The target is a post-transcriptional regulator from Fictibacillus, with this sequence: MNATSFEELQDQVEPALKSKTEEFHFLGYESVTSEEIWDCVIQKAQKKKVEVRLHVLVGLILNLSLTDFMNWLTLEAYKRDVK

Our starting antibody Fv, numbered sequentially along each chain, is: VH: EVQLVESGGGLVQPGGSLRLSCAASGFRFRHYYMNWVRQAPGKGLEWVGEIKVSLSDYTTHYAESVKGRFTISRDDSKNSLYLQMNSLKTEDTAVYYCARYRRGSYNGYYDDNNEGPWGQGTTVTVSS VL: DIVMTQTPLSLSVTPGQPASISCKSSQSVVDRRGISQLNWVLQKPGQSPQRLIYEASNRDSGVPDRFSGSGSGTDFTLKISRVEAEDVGVYYCMQHLILLTFGQGTKLEIK

This is the structural model for those sequences.
């Protein structure tokens, strides 16, 4: 499987992404979006340099700490969020 | 193959309302930001608005000229995009196109097979 | 909003000769991957717009290799190495980094 399979994985993990977003919102970071969390998870998955499968993505989402995400967001993601 | 088919255009009086539809096929509609673009007679292309995807809570953005009058919505289960146009003005007269755009591929994980077809458009005429 | 400025707005070319269209954006259209989110679109007379070039330099499927896109950041160029009669129409640059905005269009005619 390939890029189409990755889109299927994205669909399968969407509930987990939204749940993590709610977790960060509960911790006081209400401007965080699920799409930003997904971008962070994708980058972390690429750094592992292994075949990306569902359990890898679920693990990355579940283990993503607010600190790691906010550090990533500061350095990477919000550069595009100009509006 | 990728297809976008606009419909719902027609003749309407100023102050009236009209609802446009865009039927999508041949791609995973739910992963694409969708846009409405219009072209007034003899004029260039003008962006009307955008609706994002489920992961971005379907956030919408509008051109200033239509803000407050137009509402974009989508139904991912029907692969359909909609434009509700209220309080129509003569300057809204145009051919309306829907367009798909995807956030750029992040290191190749997304299928970026962007056959960016534009449909034939649907014509809205606002005239007394 | 990112403003896209095309030059020239009209271009008259003898068949077989080259053509060049410039597009400048008011701010960088490079995403965090380093890729310019800049497309070139052609609208032939009486037709719907069609994409020619995506990500500044990649030709869409079925687009002849006489079309080439170049540039990055804020300055972009579409070149047609040898203009043919079928190339007439209006060429638009557009960015989709932040929302979607179009240049004014460049009308290409055969001299």
């Amino acid at each position: 499987m390939n890029a189409t399979s990755f889109e299927e994985l994205q669909d399968q993990v969407e509930p987990a992404l939204k749940s993590k977003t709610e977790e960060f919102h509960f911790l006081g970071y209400e401007s965080v979006t699920s799409e930003e969390i997904w971008d962070c998870v994708i980058q972390k998955a690429q750094k592992k340099k292994v075949e990306v499968r569902l359990h890898v993505l679920v693990g990355l989402i579940l283990n993503l700490s607010l600190t790691d995400f906010m550090n990533w967001l500061t350095l990477e993601a919000y550069k595009r969020d100009v509006k | 193959e990728v297809q976008l088919v606009e419909s719902g255009g027609g003749l309407v009086q100023p102050g009236g309302s009209l609802r446009l539809s865009c039927a999508a096929s041949g791609f995973r509609f739910r992963h694409y930001y969708m846009n409405w673009v219009r072209q007034a007679p003899g004029k260039g292309l003008e962006w009307v608005g955008e609706i994002k995807v489920s992961l971005s809570d379907y956030t919408t953005h509008y051109a200033e000229s239509v803000k407050g009058r137009f509402t974009i919505s989508r139904d991912d289960s029907k692969n359909s995009l909609y434009l509700q146009m209220n309080s129509l003005k003569t300057e809204d007269t145009a051919v309306y196109y829907c367009a798909r755009y995807r956030r750029g591929s992040y290191n190749g994980y997304y299928d970026d097979n962007n056959e960016g077809p534009w449909g034939q458009g649907t014509t809205v005429t606002v005239s007394s | 909003d990112i403003v896209m400025t095309q030059t020239p707005l009209s271009l008259s070319v003898t068949p077989g000769q080259p053509a060049s269209i410039s597009c400048k954006s008011s701010q960088s259209v490079v995403d965090r991957r380093g890729i310019s989110q800049l497309n070139w679109v052609l609208q032939k007379p009486g037709q719907s717009p069609q994409r020619l070039i995506y990500e500044a330099s990649n030709r869409d499927s079925g687009v002849p290799d006489r079309f080439s896109g170049s540039g990055s950041g804020t300055d972009f160029t579409l070149k047609i190495s040898r203009v043919e009669a079928e190339d007439v129409g209006v060429y638009y640059c557009m960015q989709h980094l932040i929302l979607l905005t179009f240049g004014q269009g460049t009308k290409l005619e055969i001299k």

Every structure and outcome here is a computed prediction, and no binding has been measured.

## Heavy-chain L55Y/R103Y/Y110V

The modeled complex suggests that heavy-chain L55Y/R103Y/Y110V greatly loosens binding compared with the starting design, our first reference. In that reference, heavy-chain Leu55 in CDR-H2 nestles among target Glu14, Leu17, Ser34, Glu35 and Trp38. In CDR-H3, Arg103 forms salt bridges with target Glu35 and Asp39, while Tyr110 lies against target Phe6 and Ile42 and hydrogen-bonds to Trp38. The candidate cannot be placed reliably on the target, and we cannot yet divide the blame.

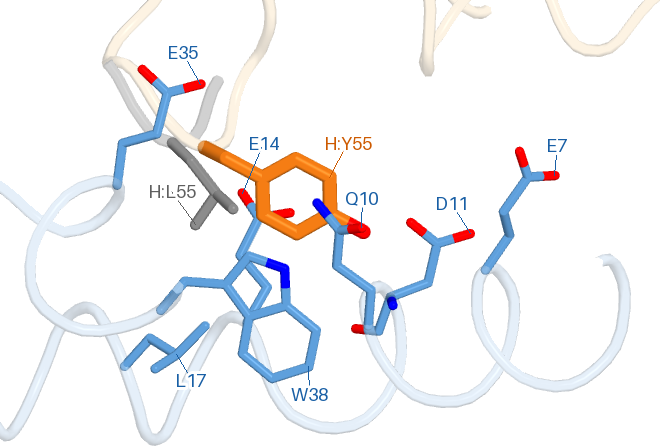
Heavy-chain L55Y is overlaid on the earlier pose near target Glu14, Leu17, Glu35 and Trp38, with the old side chain gray, the new one orange and target residues blue. Only one of the repeated predictions is pictured each time, with dashes for its possible hydrogen bonds; the discussion ignores those that don't recur across predictions.

## Heavy-chain Y106S

With heavy-chain Y106S, predicted binding improves, and this candidate becomes the reference. The CDR-H3 tyrosine only grazes target Gln43 and Gln46, and the serine is just as lightly engaged with Asp39, Gln43, Trp72 and Glu76. Perhaps a smaller residue lets the loop settle more easily, but the contacts don't explain the gain.

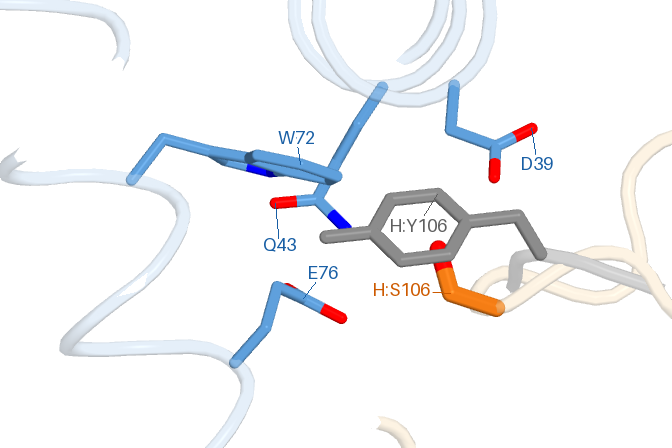
Heavy-chain Y106S appears near target Asp39, Gln43, Trp72 and Glu76, with the old binder overlaid on the new pose.

## Heavy-chain V53R/G108R, light-chain L100M

With heavy-chain V53R/G108R and light-chain L100M in place, the binder is predicted to outbind the reference, so we carry all three forward. In CDR-H2, Val53 hardly reaches target Glu35, whereas arginine has the length and charge to form a salt bridge with it. In CDR-H3, Gly108 has no steady partner, but Arg108 rests against target Gln46 and makes a backbone hydrogen bond to it. Light-chain position 100, in CDR-L3, makes no lasting contact either way.

Meanwhile, heavy-chain His31 gains a hydrogen bond to the backbone of target Glu7, and heavy-chain Asn107 trades its hydrogen bond with target Gln46 for contact with Ile42. The salt bridge is a plausible contributor, though this candidate doesn't isolate it.

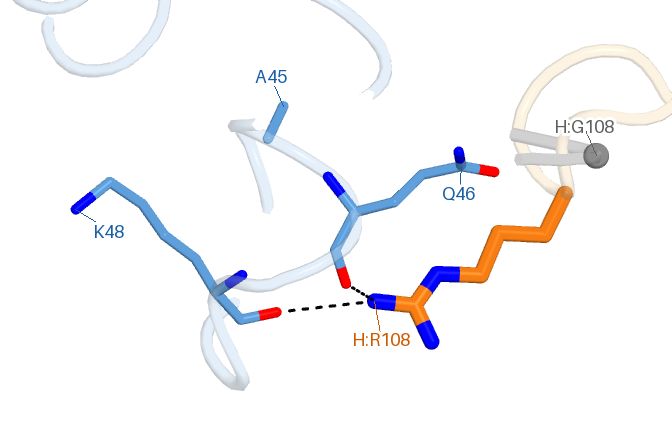
Heavy-chain G108R appears near target Ala45, Gln46 and Lys48, with the old binder overlaid on the new pose.

## Heavy-chain L55H

Modeling suggests that heavy-chain L55H binds far more loosely than our new reference. Leucine's fit against target Leu17, Trp38 and their neighbors gives way to a complex with no dependable arrangement. Histidine is flat and more polar, so we can infer that it suits this partly hydrophobic patch poorly.

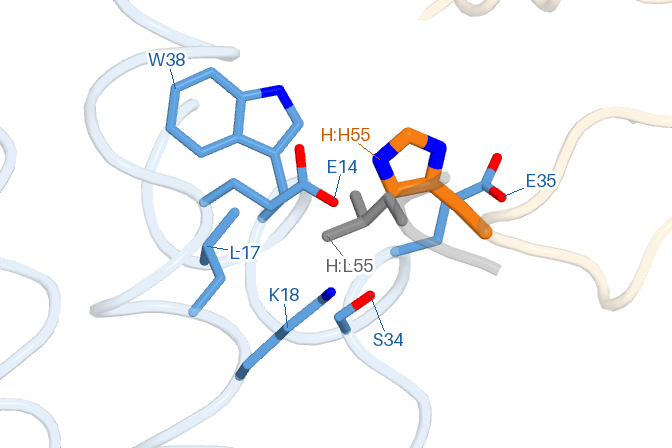
Heavy-chain L55H is shown among target Glu14, Leu17, Lys18, Ser34, Glu35 and Trp38.

## Heavy-chain R28N/S56A/N107S

For heavy-chain R28N/S56A/N107S, predicted binding suffers. In CDR-H1, Arg28 leans on target Glu7, while asparagine merely brushes Asp11. In CDR-H2, alanine still touches target Glu35 but lacks the hydroxyl with which Ser56 hydrogen-bonds to it. In CDR-H3, Ser107 loses the contact with target Ile42. The binder also moves, and any of these losses could matter.

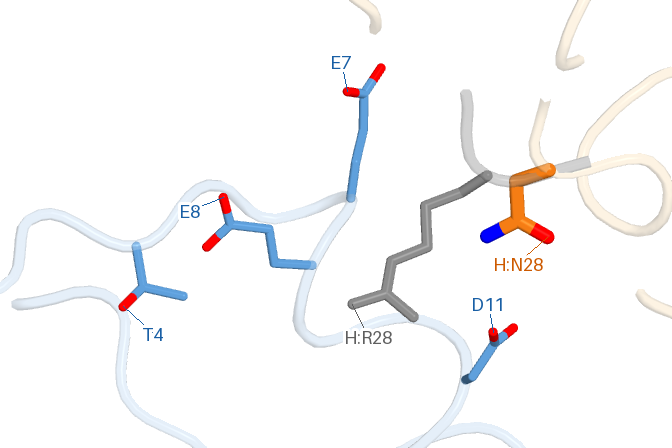
Heavy-chain R28N is shown beside target Thr4, Glu7, Glu8 and Asp11.

## Heavy-chain N107S, light-chain R33Y/L99G

Carrying heavy-chain N107S and light-chain R33Y/L99G, the binder is expected to underperform the reference. In CDR-L1, Arg33 has no steady contact, while tyrosine hydrogen-bonds to target Asp39 and lies against Trp72 and Leu73. Light-chain position 99 stays unengaged. However, the pose shifts, heavy-chain Ser107 lets go of target Ile42, and CDR-H1 loses contacts with target Glu7 and Gln10. The new interactions apparently fail to repay those losses.

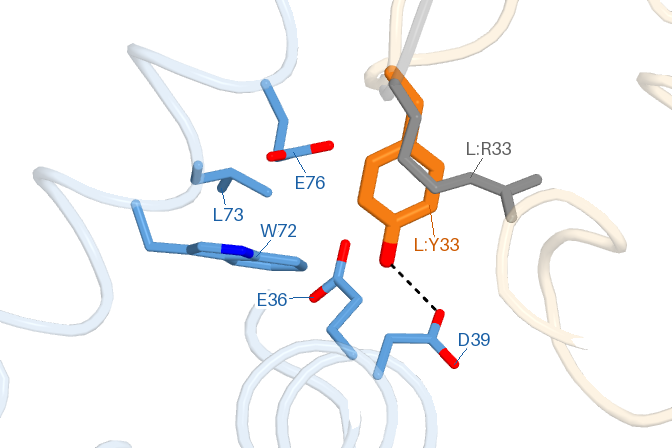
Light-chain R33Y appears near target Asp39, Trp72 and Leu73, with the old binder overlaid on the new pose.

## Light-chain R33Y

The modeled complex suggests that light-chain R33Y alone loosens binding. This time the tyrosine finds target Glu76. As the binder shifts, heavy-chain His31 loses its bond to the target Glu7 backbone and its contact with Gln10. Engaging this previously idle position may pull the heavy chain out of a better seat.

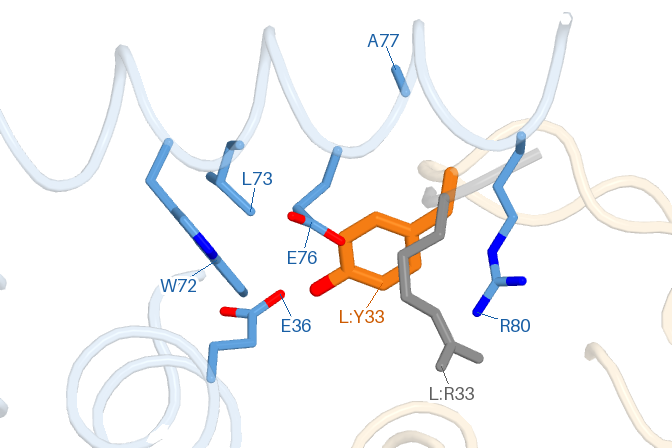
Light-chain R33Y appears near target Trp72, Leu73, Glu76 and Arg80, with the old binder overlaid on the new pose.

## Heavy-chain S106Y/Y110S, light-chain R33Y

When heavy-chain S106Y/Y110S joins light-chain R33Y, predicted binding declines. The restored heavy-chain Tyr106 engages target Gln46, where serine has no steady contact. But in the reference, heavy-chain Tyr110 rests on target Phe6 and hydrogen-bonds to Gln10 and Trp38, and the short serine replacing it only skims target Ser5 and Glu7. Light-chain Tyr33 makes faint contacts, and the pose moves. Losing the ring at 110 plausibly hurts, although light-chain R33Y is unfavorable by itself.

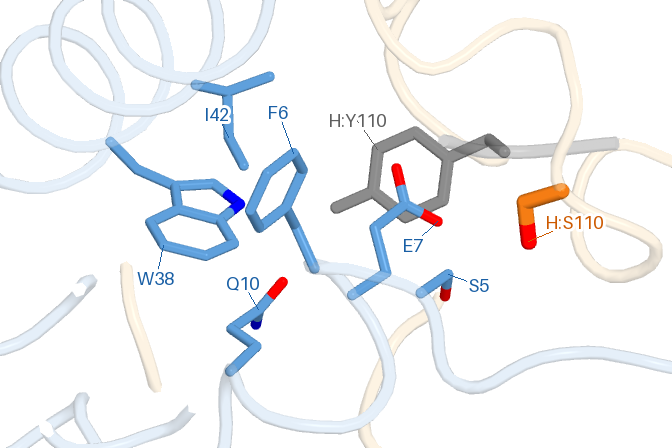
Heavy-chain Y110S is shown with target Phe6, Gln10, Trp38 and Ile42.

## Light-chain D31Y

With light-chain D31Y in place, the binder is predicted to roughly match the reference, which we keep. Aspartate and tyrosine at this CDR-L1 position both just graze target Arg80. Such different side chains faring alike suggests a tolerant spot at the rim.

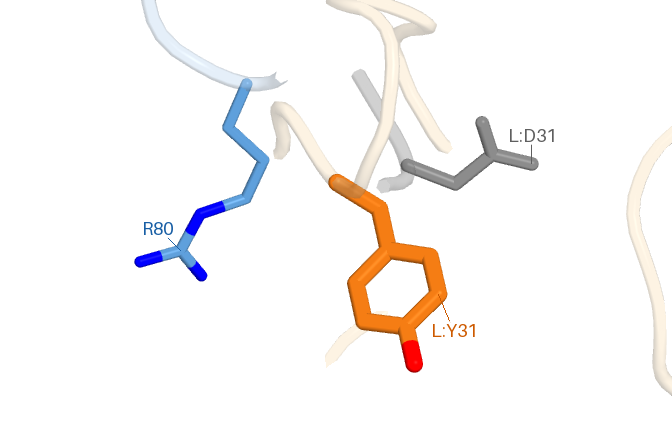
Light-chain D31Y is shown beside target Arg80.

## Heavy-chain R103S

The model indicates that heavy-chain R103S weakens binding. Arginine pairs with both Glu35 and Asp39, about one turn apart on a target helix. Serine is short and neutral, and it scarcely reaches Glu35. The missing salt bridges are the likely cost, and heavy-chain Arg108 also loses its backbone bond to target Gln46.

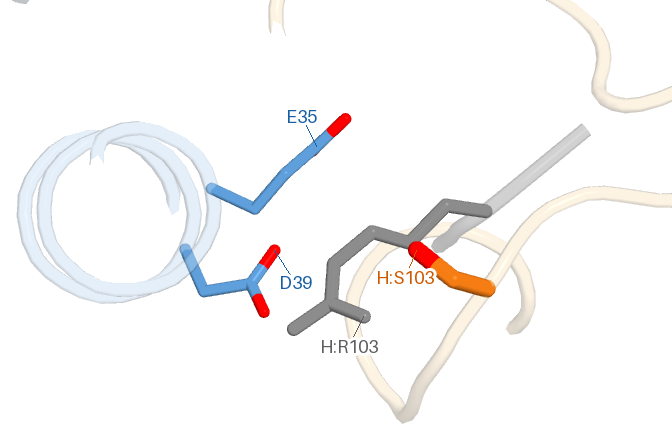
Heavy-chain R103S is shown with target Glu35 and Asp39.

## Heavy-chain S56G/Y110F, light-chain R32W

As for heavy-chain S56G/Y110F with light-chain R32W, computed binding suffers. Heavy-chain Gly56 gives up the hydrogen bond to target Glu35. Heavy-chain Phe110 still meets target Phe6, but without a hydroxyl it loses the bonds to Gln10 and Trp38. In CDR-L1, Trp32 exchanges arginine's salt bridge to target Glu36 for contacts with Asp39, Trp72, Glu76 and Arg80. That broader contact seems not to compensate, though the three effects remain entangled.

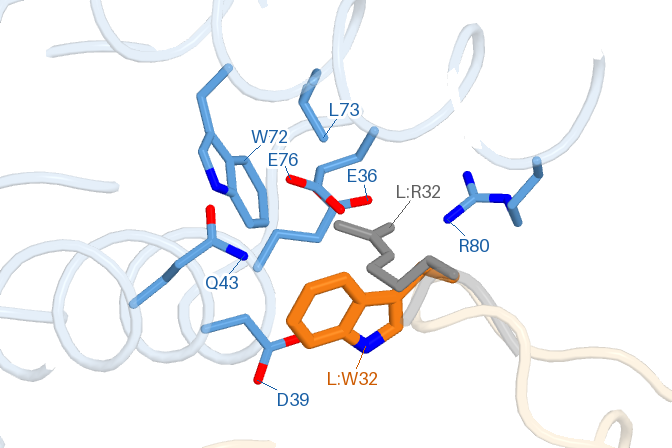
Light-chain R32W is shown among target Glu36, Asp39, Trp72, Glu76 and Arg80.

## Heavy-chain Y33R

Given heavy-chain Y33R, the binder is predicted to fall far short of the reference. This CDR-H1 tyrosine both presses against target Glu35 and hydrogen-bonds to it. You might expect arginine to suit a glutamate, yet it finds no stable contact and the pose shifts. Heavy-chain Arg53 and Arg103 already pair with that glutamate, so a neutral ring may fit better than another positive charge.

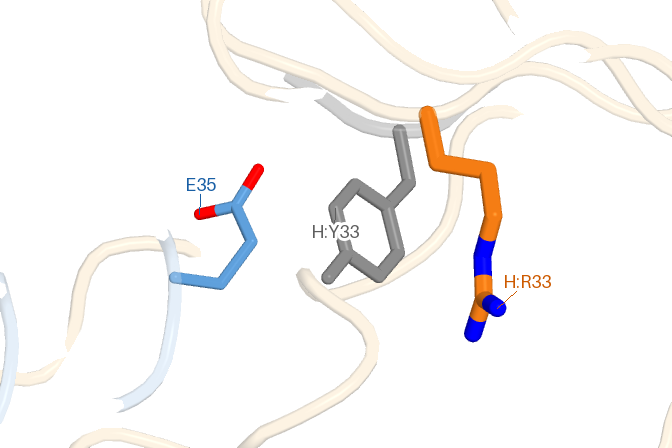
Heavy-chain Y33R is shown beside target Glu35.

## Heavy-chain R53I

The modeled complex suggests that heavy-chain R53I loosens binding sharply. Isoleucine, like the original valine, only brushes target Glu35 and cannot form a salt bridge. The binder shifts, separating heavy-chain Leu55 from target Trp38 and breaking the bridge from heavy-chain Arg103 to target Asp39. Now a single substitution tells us that Arg53 matters in the reference, probably by helping to fix the pose.

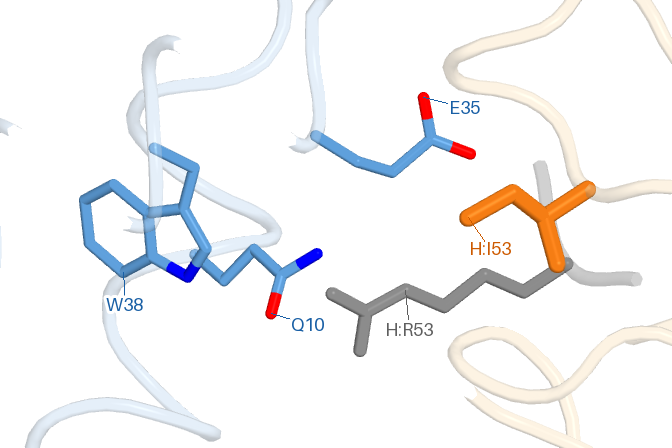
Heavy-chain R53I is shown with target Gln10, Glu35 and Trp38.

## Heavy-chain R30Y

With heavy-chain R30Y, predicted binding suffers badly. This CDR-H1 arginine forms salt bridges with target Asp11 and Glu14. Tyrosine still lies against Asp11 but offers no charge, and in the shifted pose heavy-chain Arg28 and His31 lose contacts too. This second acidic patch seems to need a positive partner.

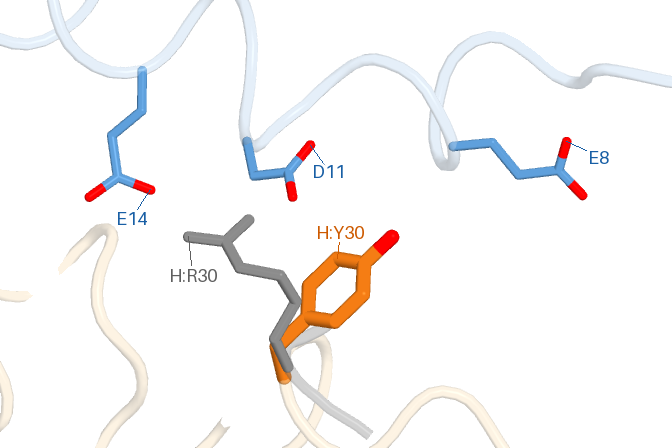
Heavy-chain R30Y is shown with target Glu8, Asp11 and Glu14.

## Heavy-chain Y33R/R103S/Y110N

With heavy-chain Y33R/R103S/Y110N in place, the binder is expected to trail the reference by a wide margin. Heavy-chain positions 33 and 103 both let go of target Glu35, and 103 also releases Asp39. Heavy-chain Asn110 only skims target Ala3 and Glu7, replacing none of tyrosine's interactions, and the binder moves. The first two substitutions each hurt alone, so the share of the third is unclear.

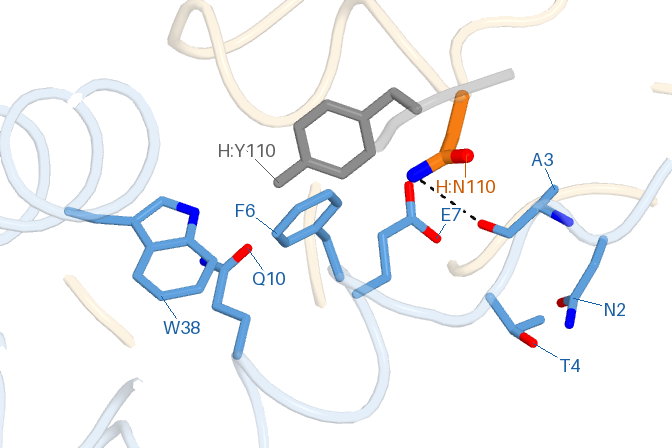
Heavy-chain Y110N is shown near target Ala3, Phe6, Glu7, Gln10 and Trp38.

## Heavy-chain L55R

Modeling suggests that heavy-chain L55R greatly weakens binding. Although target Glu14 and Glu35 border leucine's site, arginine yields no trustworthy pose. Histidine does likewise, as does tyrosine in combination, so the site probably favors a compact, nonpolar side chain against target Leu17 and Trp38.

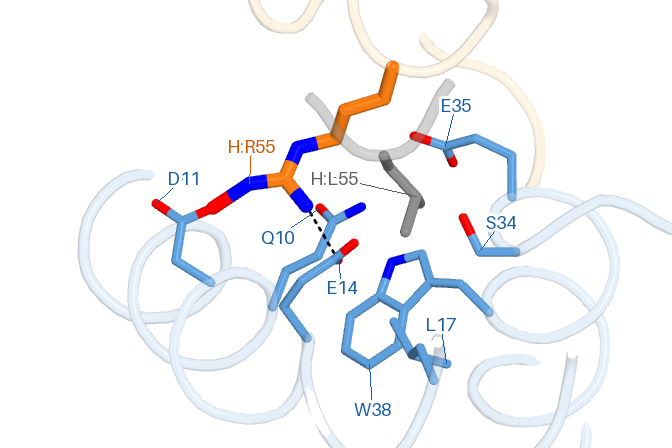
Heavy-chain L55R is shown among target Glu14, Leu17, Ser34, Glu35 and Trp38.

## Heavy-chain R103K

For heavy-chain R103K, predicted binding worsens. Lysine keeps the charge, yet the bridges to target Glu35 and Asp39 disappear, it finds no steady partner, and the pose shifts. Together with the serine result, this suggests a need for arginine's reach and its broad guanidinium group, which can donate hydrogen bonds in several directions.

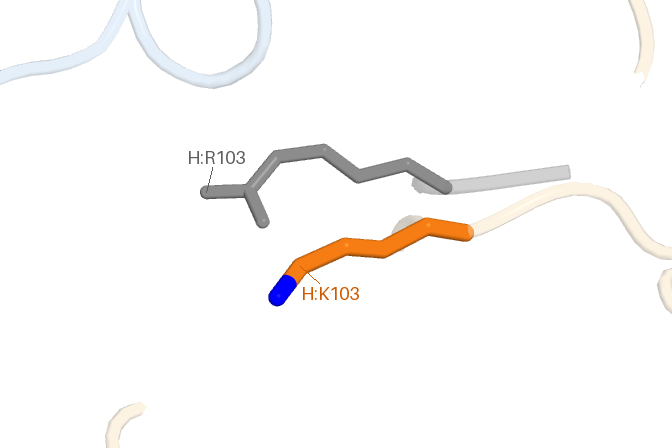
Heavy-chain R103K is shown with the old binder overlaid on the new pose and no target residue near enough to draw.

## Heavy-chain Y33K/Y109L, light-chain R32E

Carrying heavy-chain Y33K/Y109L and light-chain R32E, the binder is predicted to bind far less well than the reference. Heavy-chain Lys33 fails to engage target Glu35, just as arginine does there. In CDR-H3, Leu109 keeps tyrosine's contacts with target Phe6, Gln46 and Val52 and adds Ile42. Light-chain Glu32 loses the bridge to target Glu36 and gains one to Arg80, but sits near the like charge of target Glu76. The pose shifts, and the two charge changes are the likelier culprits, though neither is isolated.

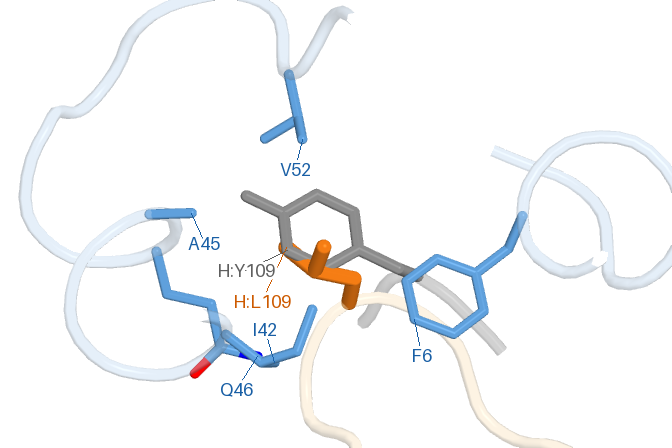
Heavy-chain Y109L is shown with target Phe6, Ile42, Ala45, Gln46 and Val52.

## What the predictions favor

Our best design carries heavy-chain V53R/Y106S/G108R and light-chain L100M. It is predicted to bind far better than the start, with moderate confidence in the modeled interface. Its sequence is: VH: EVQLVESGGGLVQPGGSLRLSCAASGFRFRHYYMNWVRQAPGKGLEWVGEIKRSLSDYTTHYAESVKGRFTISRDDSKNSLYLQMNSLKTEDTAVYYCARYRRGSSNRYYDDNNEGPWGQGTTVTVSS VL: DIVMTQTPLSLSVTPGQPASISCKSSQSVVDRRGISQLNWVLQKPGQSPQRLIYEASNRDSGVPDRFSGSGSGTDFTLKISRVEAEDVGVYYCMQHLILMTFGQGTKLEIK

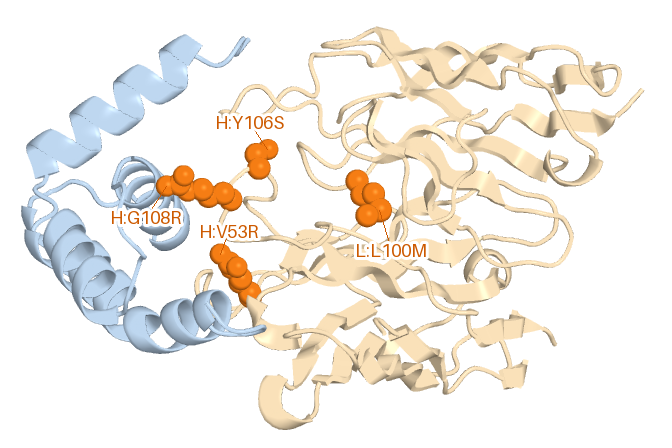
The whole final complex shows the target in pale blue and the binder in pale orange, with side chains that differ from the start as orange spheres.

So what does this target want? The predictions favor a heavy chain that meets its acidic helices with well-placed arginines: Arg30 for target Asp11 and Glu14, Arg53 for target Glu35, and Arg103 for target Glu35 and Asp39. They also favor neutral hydrogen-bonding partners, with heavy-chain Tyr33 at target Glu35 and, less certainly, heavy-chain Ser56 beside it and heavy-chain His31 along target Glu7, Gln10 and Asp11.

For the hydrophobic surface, they favor heavy-chain Leu55 against target Leu17 and Trp38. Heavy-chain Tyr109 and Tyr110 cover target Phe6, and Tyr110 adds hydrogen bonds, though both are varied only in combinations. At heavy-chain 106, small serine is preferred to tyrosine.

The predictions argue against polar or bulky replacements at heavy-chain 55, positive charge at heavy-chain 33, lysine as a stand-in for heavy-chain Arg103, and tyrosine at light-chain 33, whose new contacts come with a displaced heavy chain.